A protein surface that mixes acidic side chains with nonpolar ones poses a chemical problem: whatever covers it must make up for the water displaced from the charges while also fitting the shapes between them. The site considered here, on Ran guanine nucleotide release factor from Clupeocephala, is such a surface.

Target sequence: MSGAGGGAEQLHPPHPLFGGALSAVIPRSATDISELREIPDNQEVFAHAHTDQSLIVELVEYQGQVADQDSARYHFEDIAGSNKSLEPGAFEVTSVVALPKSDVSLSECSSAWTLTGTQCVSKFNEEARNTVTLHLGLFRLPQFSTEVLITFNDPQSISPDSSSAAAAGTHGVPWTVQDFQRLLQTLTLHNPGLFG

Starting design, a helical minibinder of 90 residues: SLEELRREFWELAERSDEMMDRAVETRDEADIEELRDLVGETVFYRKWFVRNGAEPEGLRPFLRRRIRRIGRNRFLDDVLTESALEFALR

Predicted complex (target, then binder):
């Protein structure tokens, strides 16, 4: 058993989420933002220590009126509204892909989806507009009236300027889509009592 | 002292529950801002207790109730999530 040669086994221990009721492998160089800023109880937020990348795991109400194949787009557009990316051409969905149940550890989901898209977000006074690549993971849990939404905010061109002085070391290595996919694949429910 | 921190946490938790009710009713920006502060502090304390092995009694039921309340209320999710998204995009 221990000689099975499972290459991805034990790469990183899963990180507890929501008090350990969920867990997932979080990429290296992650800072738990709840130690620094106001984060609501239904979110887990991580920022890359050296880039502008972030990962958010959020528990939200199941949107039963939205068909499974449209659900990731629904949430992507909901985020676009919150980021004030409402102008025509300010957001774009690049792909939507169903995750087979064999590729995920959250077996309680009825369906799972990934989406990649971009949004142009206005900063505080709308003077600077930044293009952010968003990767979404969505797990639908209708039996718990819940959806688990994972967002990987990946600014489109990670600036190589000031932060890249240290990028020669290993601590400046940006998170990748593969890191995000590993998080989705390892997301596991340990305590369904989390949902009531 | 640890006893003092636990007492402060539960007082804060009660205030944040009351502020959730108030903010949902009033939709007032001042109430929303206070709510964000109170919720953020309760999350900070809760994670500190877990990290340090000092969980007060009732912490798990409290967390479950909070997740359900915020996640099932569009208004609360919208106002609290906006704060987190703004920081995370920075």
């Amino acid at each position: 058993m221990s000689g099975a040669g499972g290459g991805a086994e034990q790469l990183h221990p899963p990180h507890p989420l929501f008090g350990g009721a969920l867990s997932a492998v979080i990429p290296r160089s992650a800072t738990d933002i709840s130690e620094l800023r106001e984060i609501p109880d239904n979110q887990e937020v991580f920022a890359h220590a050296h880039t502008d990348q972030s990962l958010i795991v959020e528990l939200v109400e199941y949107q039963g009126q939205v068909a499974d194949q449209d659900s990731a787009r629904y949430h992507f557009e909901d985020i676009a509204g919150s980021n004030k990316s409402l102008e025509p051409g300010a957001f774009e969905v690049t792909s939507v892909v169903a995750l087979p149940k064999s590729d995920v550890s959250l077996s309680e989901c009825s369906s799972a989806w990934t989406l990649t898209g971009t949004q142009c977000v206005s900063k505080f006074n709308e003077e600077a507009r930044n293009t952010v690549t968003l990767h979404l993971g969505l797990f639908r849990l209708p039996q718990f009236s819940t959806e688990v939404l994972i967002t990987f905010n990946d600014p489109q061109s990670i600036s190589p300027d000031s932060s890249s002085a240290a990028a020669a070391g290993t601590h400046g290595v940006p998170w990748t889509v593969q890191d995000f996919q590993r998080l989705l694949q390892t997301l596991t429910l340990h305590n369904p009592g989390l949902f009531g | 002292s640890l006893e003092e921190l636990r007492r402060e946490f539960w007082e804060l938790a009660e205030r944040s529950d009351e502020m959730m009710d108030r903010a949902v009713e009033t939709r007032d920006e001042a109430d929303i801002e206070e709510l964000r502060d109170l919720v953020g502090e309760t999350v900070f304390y809760r994670k500190w207790f877990v990290r340090n092995g000092a969980e007060p009694e009732g912490l798990r039921p409290f967390l479950r109730r909070r997740i359900r309340r915020i996640g099932r209320n569009r208004f609360l999710d919208d106002v609290l999530t906006e704060s987190a998204l703004e920081f995370a995009l920075r």

All structures and binding outcomes described here are computed predictions, not measurements. Each design mutates the parent, meaning the best binder so far, and is compared with it. Mutations always refer to the binder, and target residues are identified as such.

## Design 1: R51N

What happens when a helix 2 arginine becomes asparagine?

Prediction: R51N is expected to reduce affinity sharply. In the parent, R51 forms a salt bridge with target E35, whereas the mutant cannot be placed reliably on the target. Asparagine is shorter and neutral, so losing that charge pair is a likely cause. R51 stays.

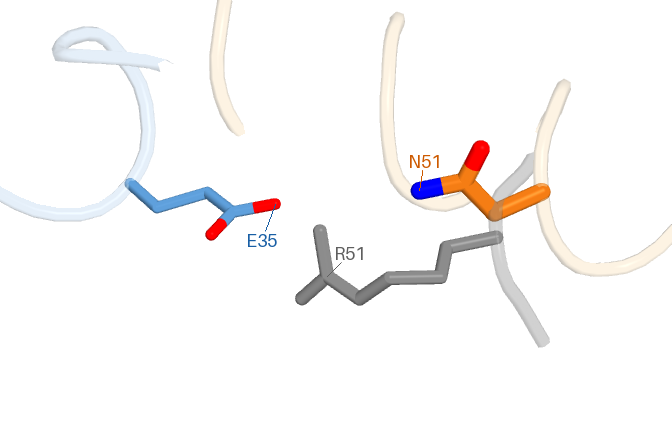
R51N is shown with target E35, with the old side chain in gray, the new one in orange and the target in blue. The close-ups each come from a single predicted structure, whose polar contacts are dashed; the text counts only contacts that most of the models share.

## Design 2: F87E

How does glutamate compare with phenylalanine at this helix 4 position?

Prediction: A large loss of affinity is expected from F87E. The parent's ring rests against target I33 and R37, and no dependable binding arrangement emerges after the change. Although glutamate could in principle pair with the arginine, nonpolar packing appears to matter more here. The mutation is dropped.

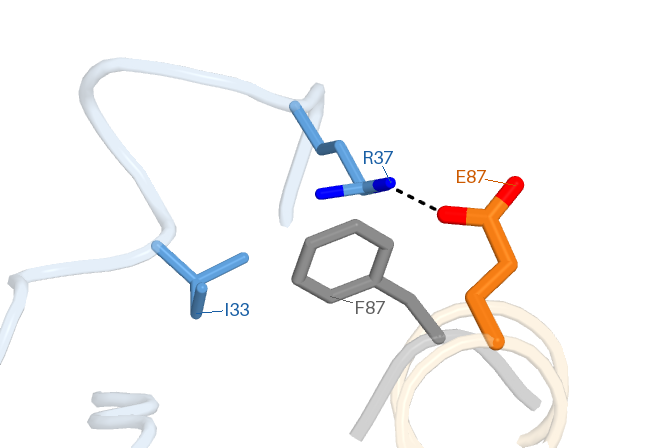
F87E is shown beside target I33 and R37.

## Design 3: I70W/R72K

What follows from placing tryptophan and lysine together in helix 3?

Prediction: I70W/R72K is expected to reduce affinity greatly. The parent's I70 packs against target N42, while R72 only grazes target E61, F144 and S145. The mutant's position on the target is uncertain. The bulky tryptophan may crowd the interface, but neither mutation is tested alone, and both are discarded.

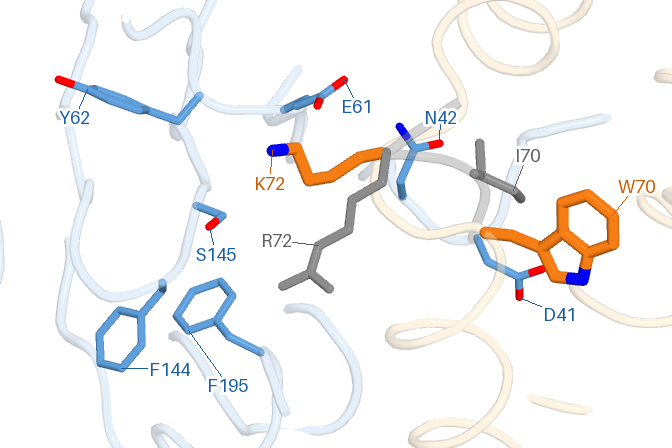
I70W/R72K is laid onto the parent's pose, near target N42, E61, F144 and S145.

## Design 4: I70R/T81R

How does the binder respond to new arginines in helices 3 and 4?

Prediction: Affinity is expected to fall steeply with I70R/T81R. R70 keeps isoleucine's packing against target N42, adding a hydrogen bond to it and a salt bridge to target E58. R81 trades threonine's contact with target Q43 for salt bridges to target E58 and D78.

Other contacts appear too, including binder V43 with target I39. However, binder R46, L63 and I67 lose their respective interactions with target D41, F18 and L194. These losses may outweigh the gains, though this design alone cannot assign them to either mutation. The parent stands.

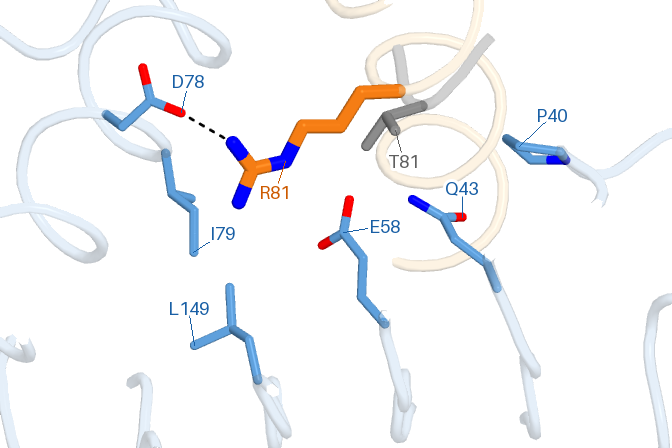
The T81R mutation of this pair is shown with target Q43, E58, D78 and their neighbors.

## Design 5: R72Q

What is the effect of a neutral glutamine at position 72?

Prediction: R72Q is expected to reduce affinity. Where arginine only brushes target E61, F144 and S145, glutamine packs against E61 and forms a hydrogen bond to the backbone of S145. These closer contacts do not explain the decline. R72 is retained.

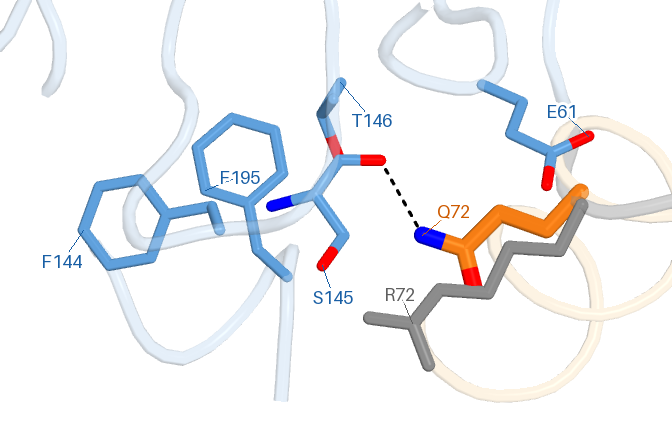
R72Q is shown among target E61, F144, S145, T146 and F195.

## Design 6: G40V/T42N

What comes of introducing valine and asparagine into helix 2?

Prediction: Together, G40V/T42N is expected to reduce affinity substantially. In the parent, G40 lies just within reach of target E38 and I39, and T42 makes marginal contact with target D41. The mutant yields no trustworthy complex. Valine may need room that glycine does not, but the two changes cannot be separated here. Neither is kept.

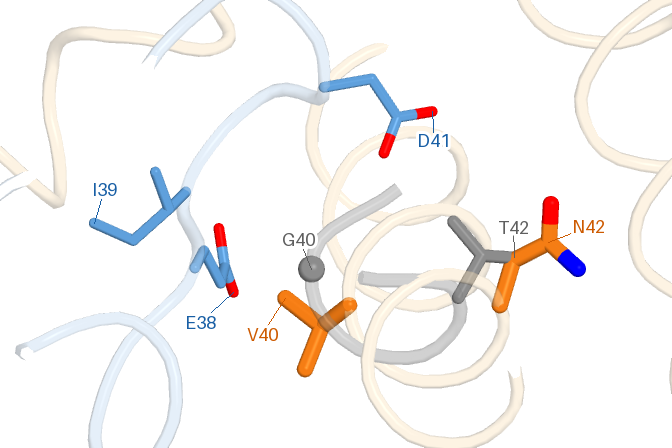
G40V/T42N is shown facing target E38, I39 and D41.

## Design 7: L89H

How does histidine fare in place of leucine near the end of helix 4?

Prediction: Much lower affinity is expected for L89H. The parent's leucine makes only a glancing contact with target V132, yet the mutant has no well-defined placement. A polar ring may suit this spot poorly, although so light a contact hardly explains the size of the loss. L89 remains.

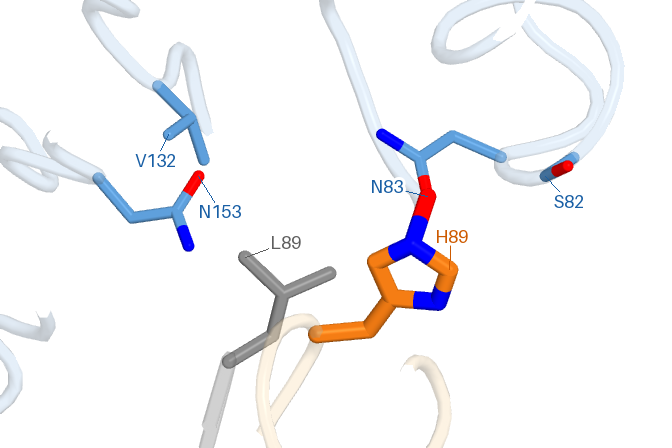
L89H is shown near target S82, N83, V132 and N153.

## Design 8: G40K

What if glycine 40 alone is changed, this time to lysine?

Prediction: G40K is expected to reduce affinity severely. Glycine skims target E38 and I39, and despite that nearby acid, the lysine variant cannot be positioned with confidence. Both designs that enlarge residue 40 fare badly, suggesting that helix 2 has little clearance over this target loop. Glycine stays.

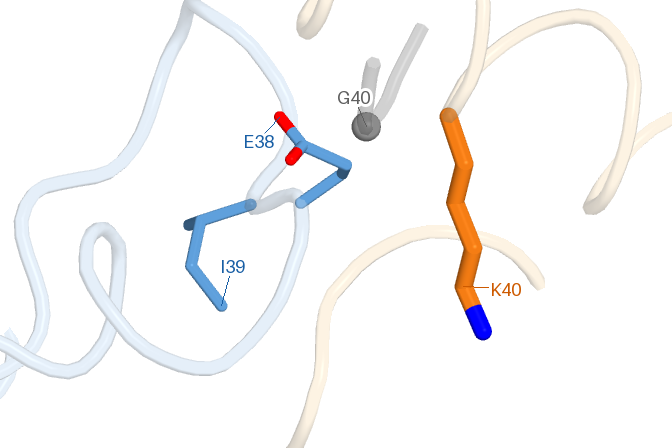
G40K is shown next to target E38 and I39.

## Design 9: T81R

What does arginine at position 81 do on its own?

Prediction: T81R is expected to enhance affinity, and this design becomes the parent. Threonine's packing against target Q43 gives way to salt bridges with target E58 and D78, a pair of acids that a long, positive side chain can span. Binder E82 and A84 gain packing against target I39 and N153, respectively, and L89 gains a backbone hydrogen bond to target K123.

Design 4 differs from this one only by I70R, which identifies that mutation as the harmful addition to the pair.

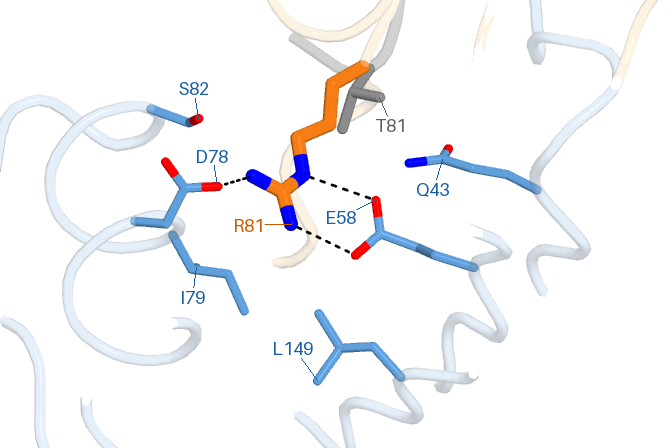
T81R is shown with target Q43, E58, D78, I79, S82 and L149.

## Design 10: R74Y

With R81 in place, what follows from changing R74 to tyrosine?

Prediction: A major reduction in affinity is expected with R74Y. The parent's R74, in helix 4, forms a salt bridge with target D78, and the mutant's binding mode is unresolved. Tyrosine lacks the charge, and R81 apparently cannot compensate even though it reaches the same acid. R74 is kept.

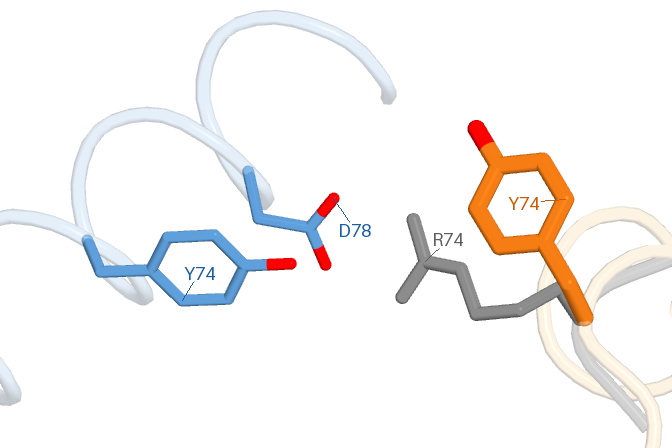
R74Y is overlaid on the parent's pose, beside target Y74 and D78.

## Design 11: V43R

How does arginine compare with valine at position 43 of helix 2?

Prediction: V43R is expected to reduce affinity by a wide margin. Valine sits against target P40 and D41, while the arginine variant gives no reliable arrangement. This spot probably calls for a compact side chain that fits against the loop, despite the acid beside it. The parent is unchanged.

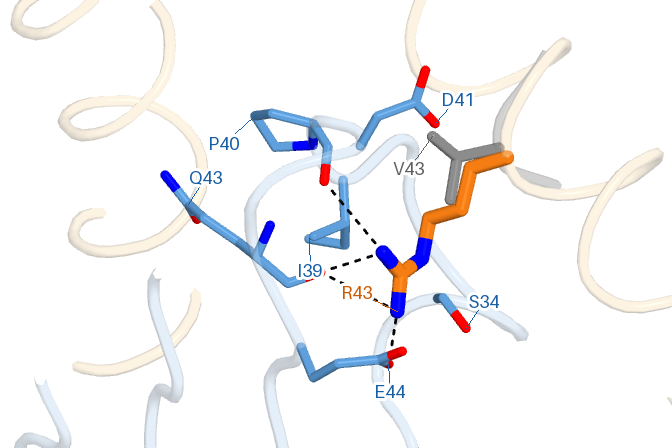
V43R is shown against target I39, P40, D41 and nearby residues.

## Design 12: R46T

What happens when arginine 46 is shortened to threonine?

Prediction: Affinity is expected to drop greatly with R46T. The salt bridge from helix 2 to target D41 disappears, and threonine finds no consistent partner. Binder I70 gains packing against target D41, but V43 loses target P40 and L63 loses target F18. The arginine may therefore help seat the surrounding nonpolar contacts, and it is retained.

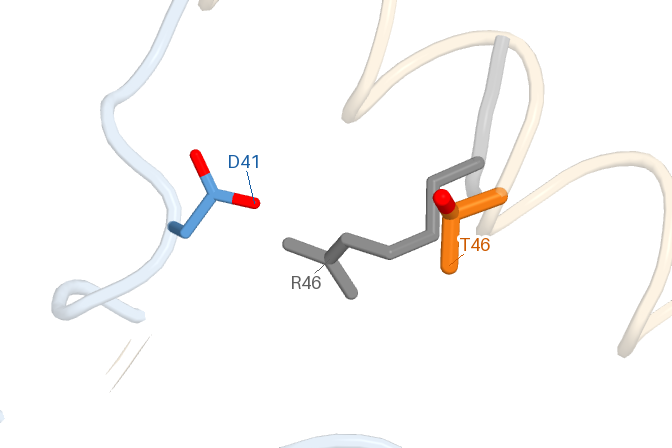
R46T is shown with target D41.

## Design 13: D37R

What does reversing the charge at binder position 37 do?

Prediction: D37R is expected to enhance affinity and is carried forward with T81R. The old aspartate in helix 2 lies close to the similarly charged target E38, whereas the new arginine makes only faint contact with it. Since no salt bridge forms, relief of repulsion is the likely benefit. Elsewhere, binder I70 picks up target D41, and A84 loses target N153.

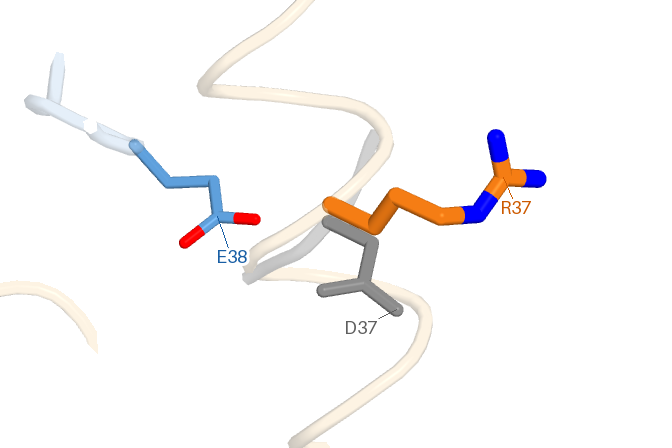
D37R is shown opposite target E38.

## Design 14: R64K

Does it matter which positive residue occupies position 64 of helix 3?

Prediction: R64K is expected to leave affinity about the same. Arginine packs against target G193 and L194 and donates a hydrogen bond to the G193 backbone. Lysine lies against target L194 and G196, while binder A84 and A88 gain contacts with target T151 and P155, respectively. Either long side chain seems able to cover the target leucine. The parent keeps R64.

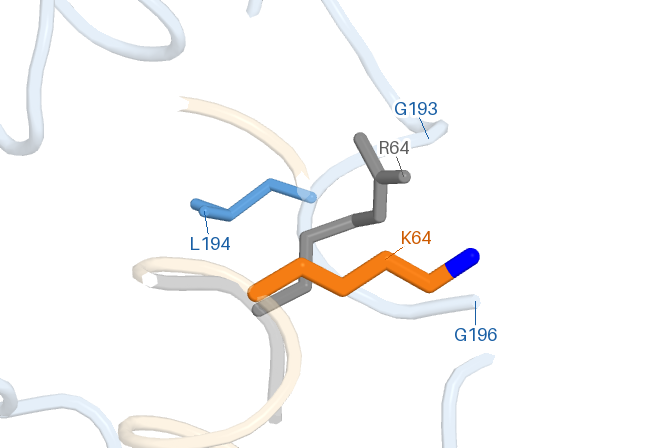
R64K is shown alongside target G193, L194 and G196.

## Design 15: F87L

What if phenylalanine 87 becomes leucine?

Prediction: Little change in affinity is expected from F87L. In the current parent, the ring contacts target I33, V45 and S54. Leucine contacts target R37 and S54, and binder A84 regains target N153. Taken with F87E, this suggests that the position needs nonpolar bulk but not necessarily a ring. With no clear gain, F87 stays.

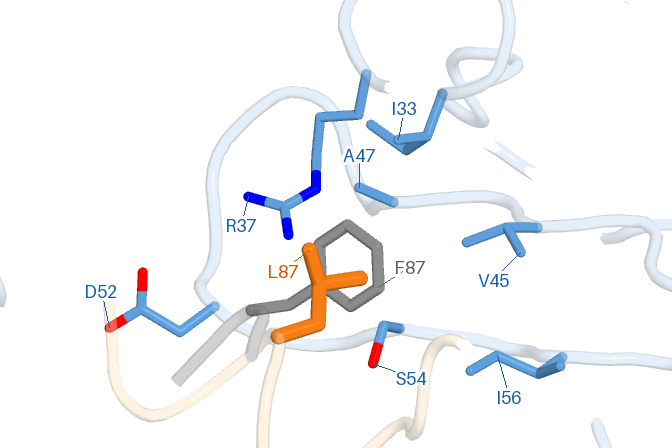
F87L is shown amid target I33, R37, V45, A47 and S54.

## Design 16: K47E/L85V

How does a charge reversal in helix 2 combine with a smaller side chain in helix 4?

Prediction: K47E/L85V is expected to reduce affinity drastically. The parent's K47 forms salt bridges with target D32 and E44 and a hydrogen bond with target S34, while L85 packs against target N83, V121 and V132. No convincing complex emerges for the mutant. Glutamate could repel the acids and valine could leave a gap, so either or both may be responsible. Neither is adopted.

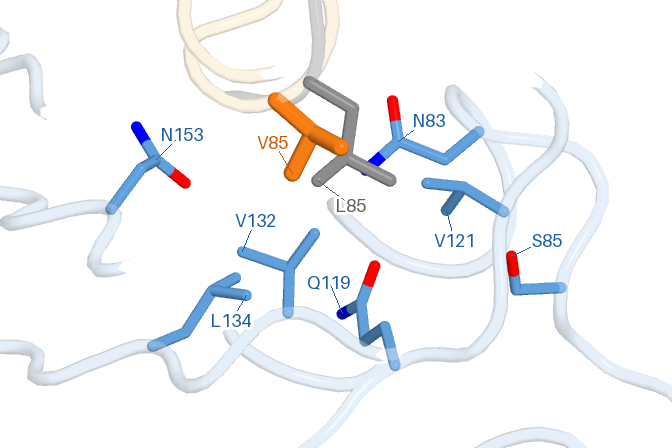
The L85V mutation of this pair is shown with target N83, V121, V132 and surrounding residues.

## Design 17: R72L

What is the effect of a nonpolar leucine at position 72?

Prediction: Affinity is expected to hold roughly steady with R72L. Arginine packs against target E61 in the current parent, and leucine does likewise, so charge seems dispensable in this setting. Leucine may mimic arginine's hydrocarbon stem better than glutamine does, though R72Q has a different parent. R72 remains.

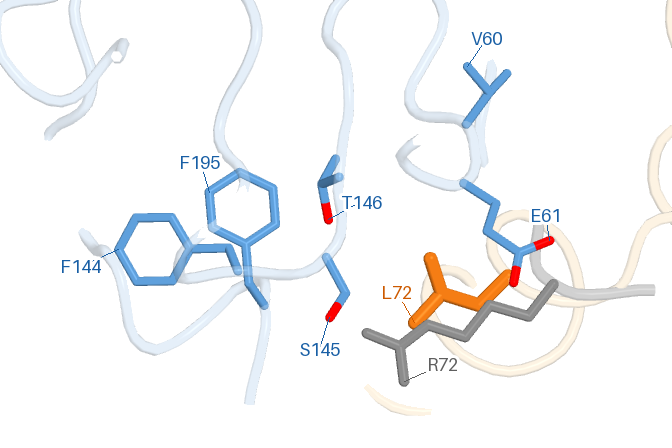
R72L is shown near target V60, E61, F144 and S145.

## Design 18: G71K/D77F

What results from lysine replacing glycine in helix 3 and phenylalanine replacing aspartate in helix 4?

Prediction: G71K/D77F is expected to enhance affinity, and both mutations are kept. G71 makes a backbone-to-backbone hydrogen bond with target E61. K71 instead packs against target V60 and E61, forms a salt bridge with E61, and hydrogen-bonds to target T146 and the S145 backbone. F77 exchanges aspartate's hydrogen bond to target N42 for packing against target V60.

Binder R72 gains a salt bridge to target E61, and L63 reaches target L194. Binder S83 moves its hydrogen bond from target N83 to the target E38 backbone, while E82 loses target I39 and Q43. Better charge matching and coverage of target V60 plausibly explain the gain, but neither mutation can be credited alone.

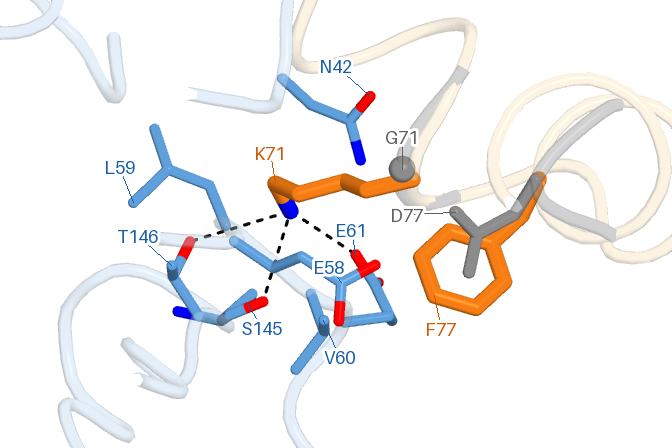
G71K/D77F is shown with target N42, V60, E61, S145 and T146.

## What this target wants

The best design overall is design 18, which carries D37R/G71K/D77F/T81R and is expected to have far higher affinity than the starting binder. Its interface is modelled with confidence.

Final sequence: SLEELRREFWELAERSDEMMDRAVETRDEADIEELRRLVGETVFYRKWFVRNGAEPEGLRPFLRRRIRRIKRNRFLFDVLRESALEFALR

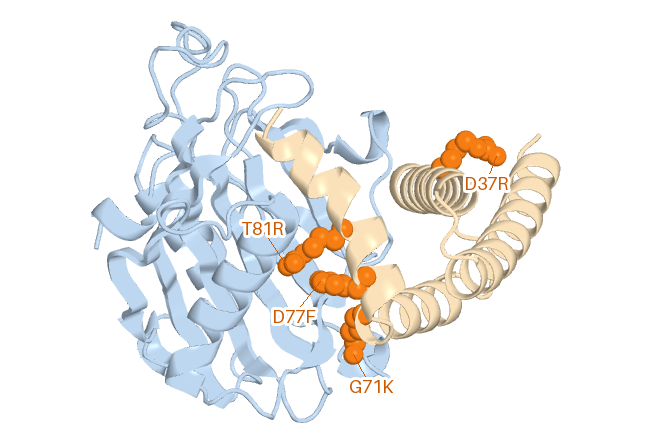
The whole final complex is shown with the target in pale blue, the binder in pale orange and the side chains that differ from the start as orange spheres.

The predictions favor positive side chains placed where they can reach the target's acids: binder R51 at target E35, R74 at target D78, and R81 between target E58 and D78. They also favor arginine over aspartate at binder position 37, and keeping R46, although its salt bridge is not evident in the final complex. Binder K47 pairs with target D32 and E44, R66 with target D41, and K71 with target E61, but their individual contributions are untested.

Between these charges, the predictions favor nonpolar packing: compact V43 against target P40, phenylalanine or leucine at position 87 near target R37, and L89 against target V121 and V132. Binder L63 and I67 cover target F18, L59 and L194, and F77 covers target V60. Positions 64 and 72 show some latitude, accepting lysine and leucine, respectively, in the parent tested.

The changes to avoid are removing the charge at binder positions 46, 51 or 74, making 87 or 89 polar, and placing an acid beside a target acid. Nor do the predictions reward positive charge everywhere: lysine at 40 and arginine at 43 or 70 are all expected to reduce affinity greatly, probably because fit against the target's loop matters more there than charge.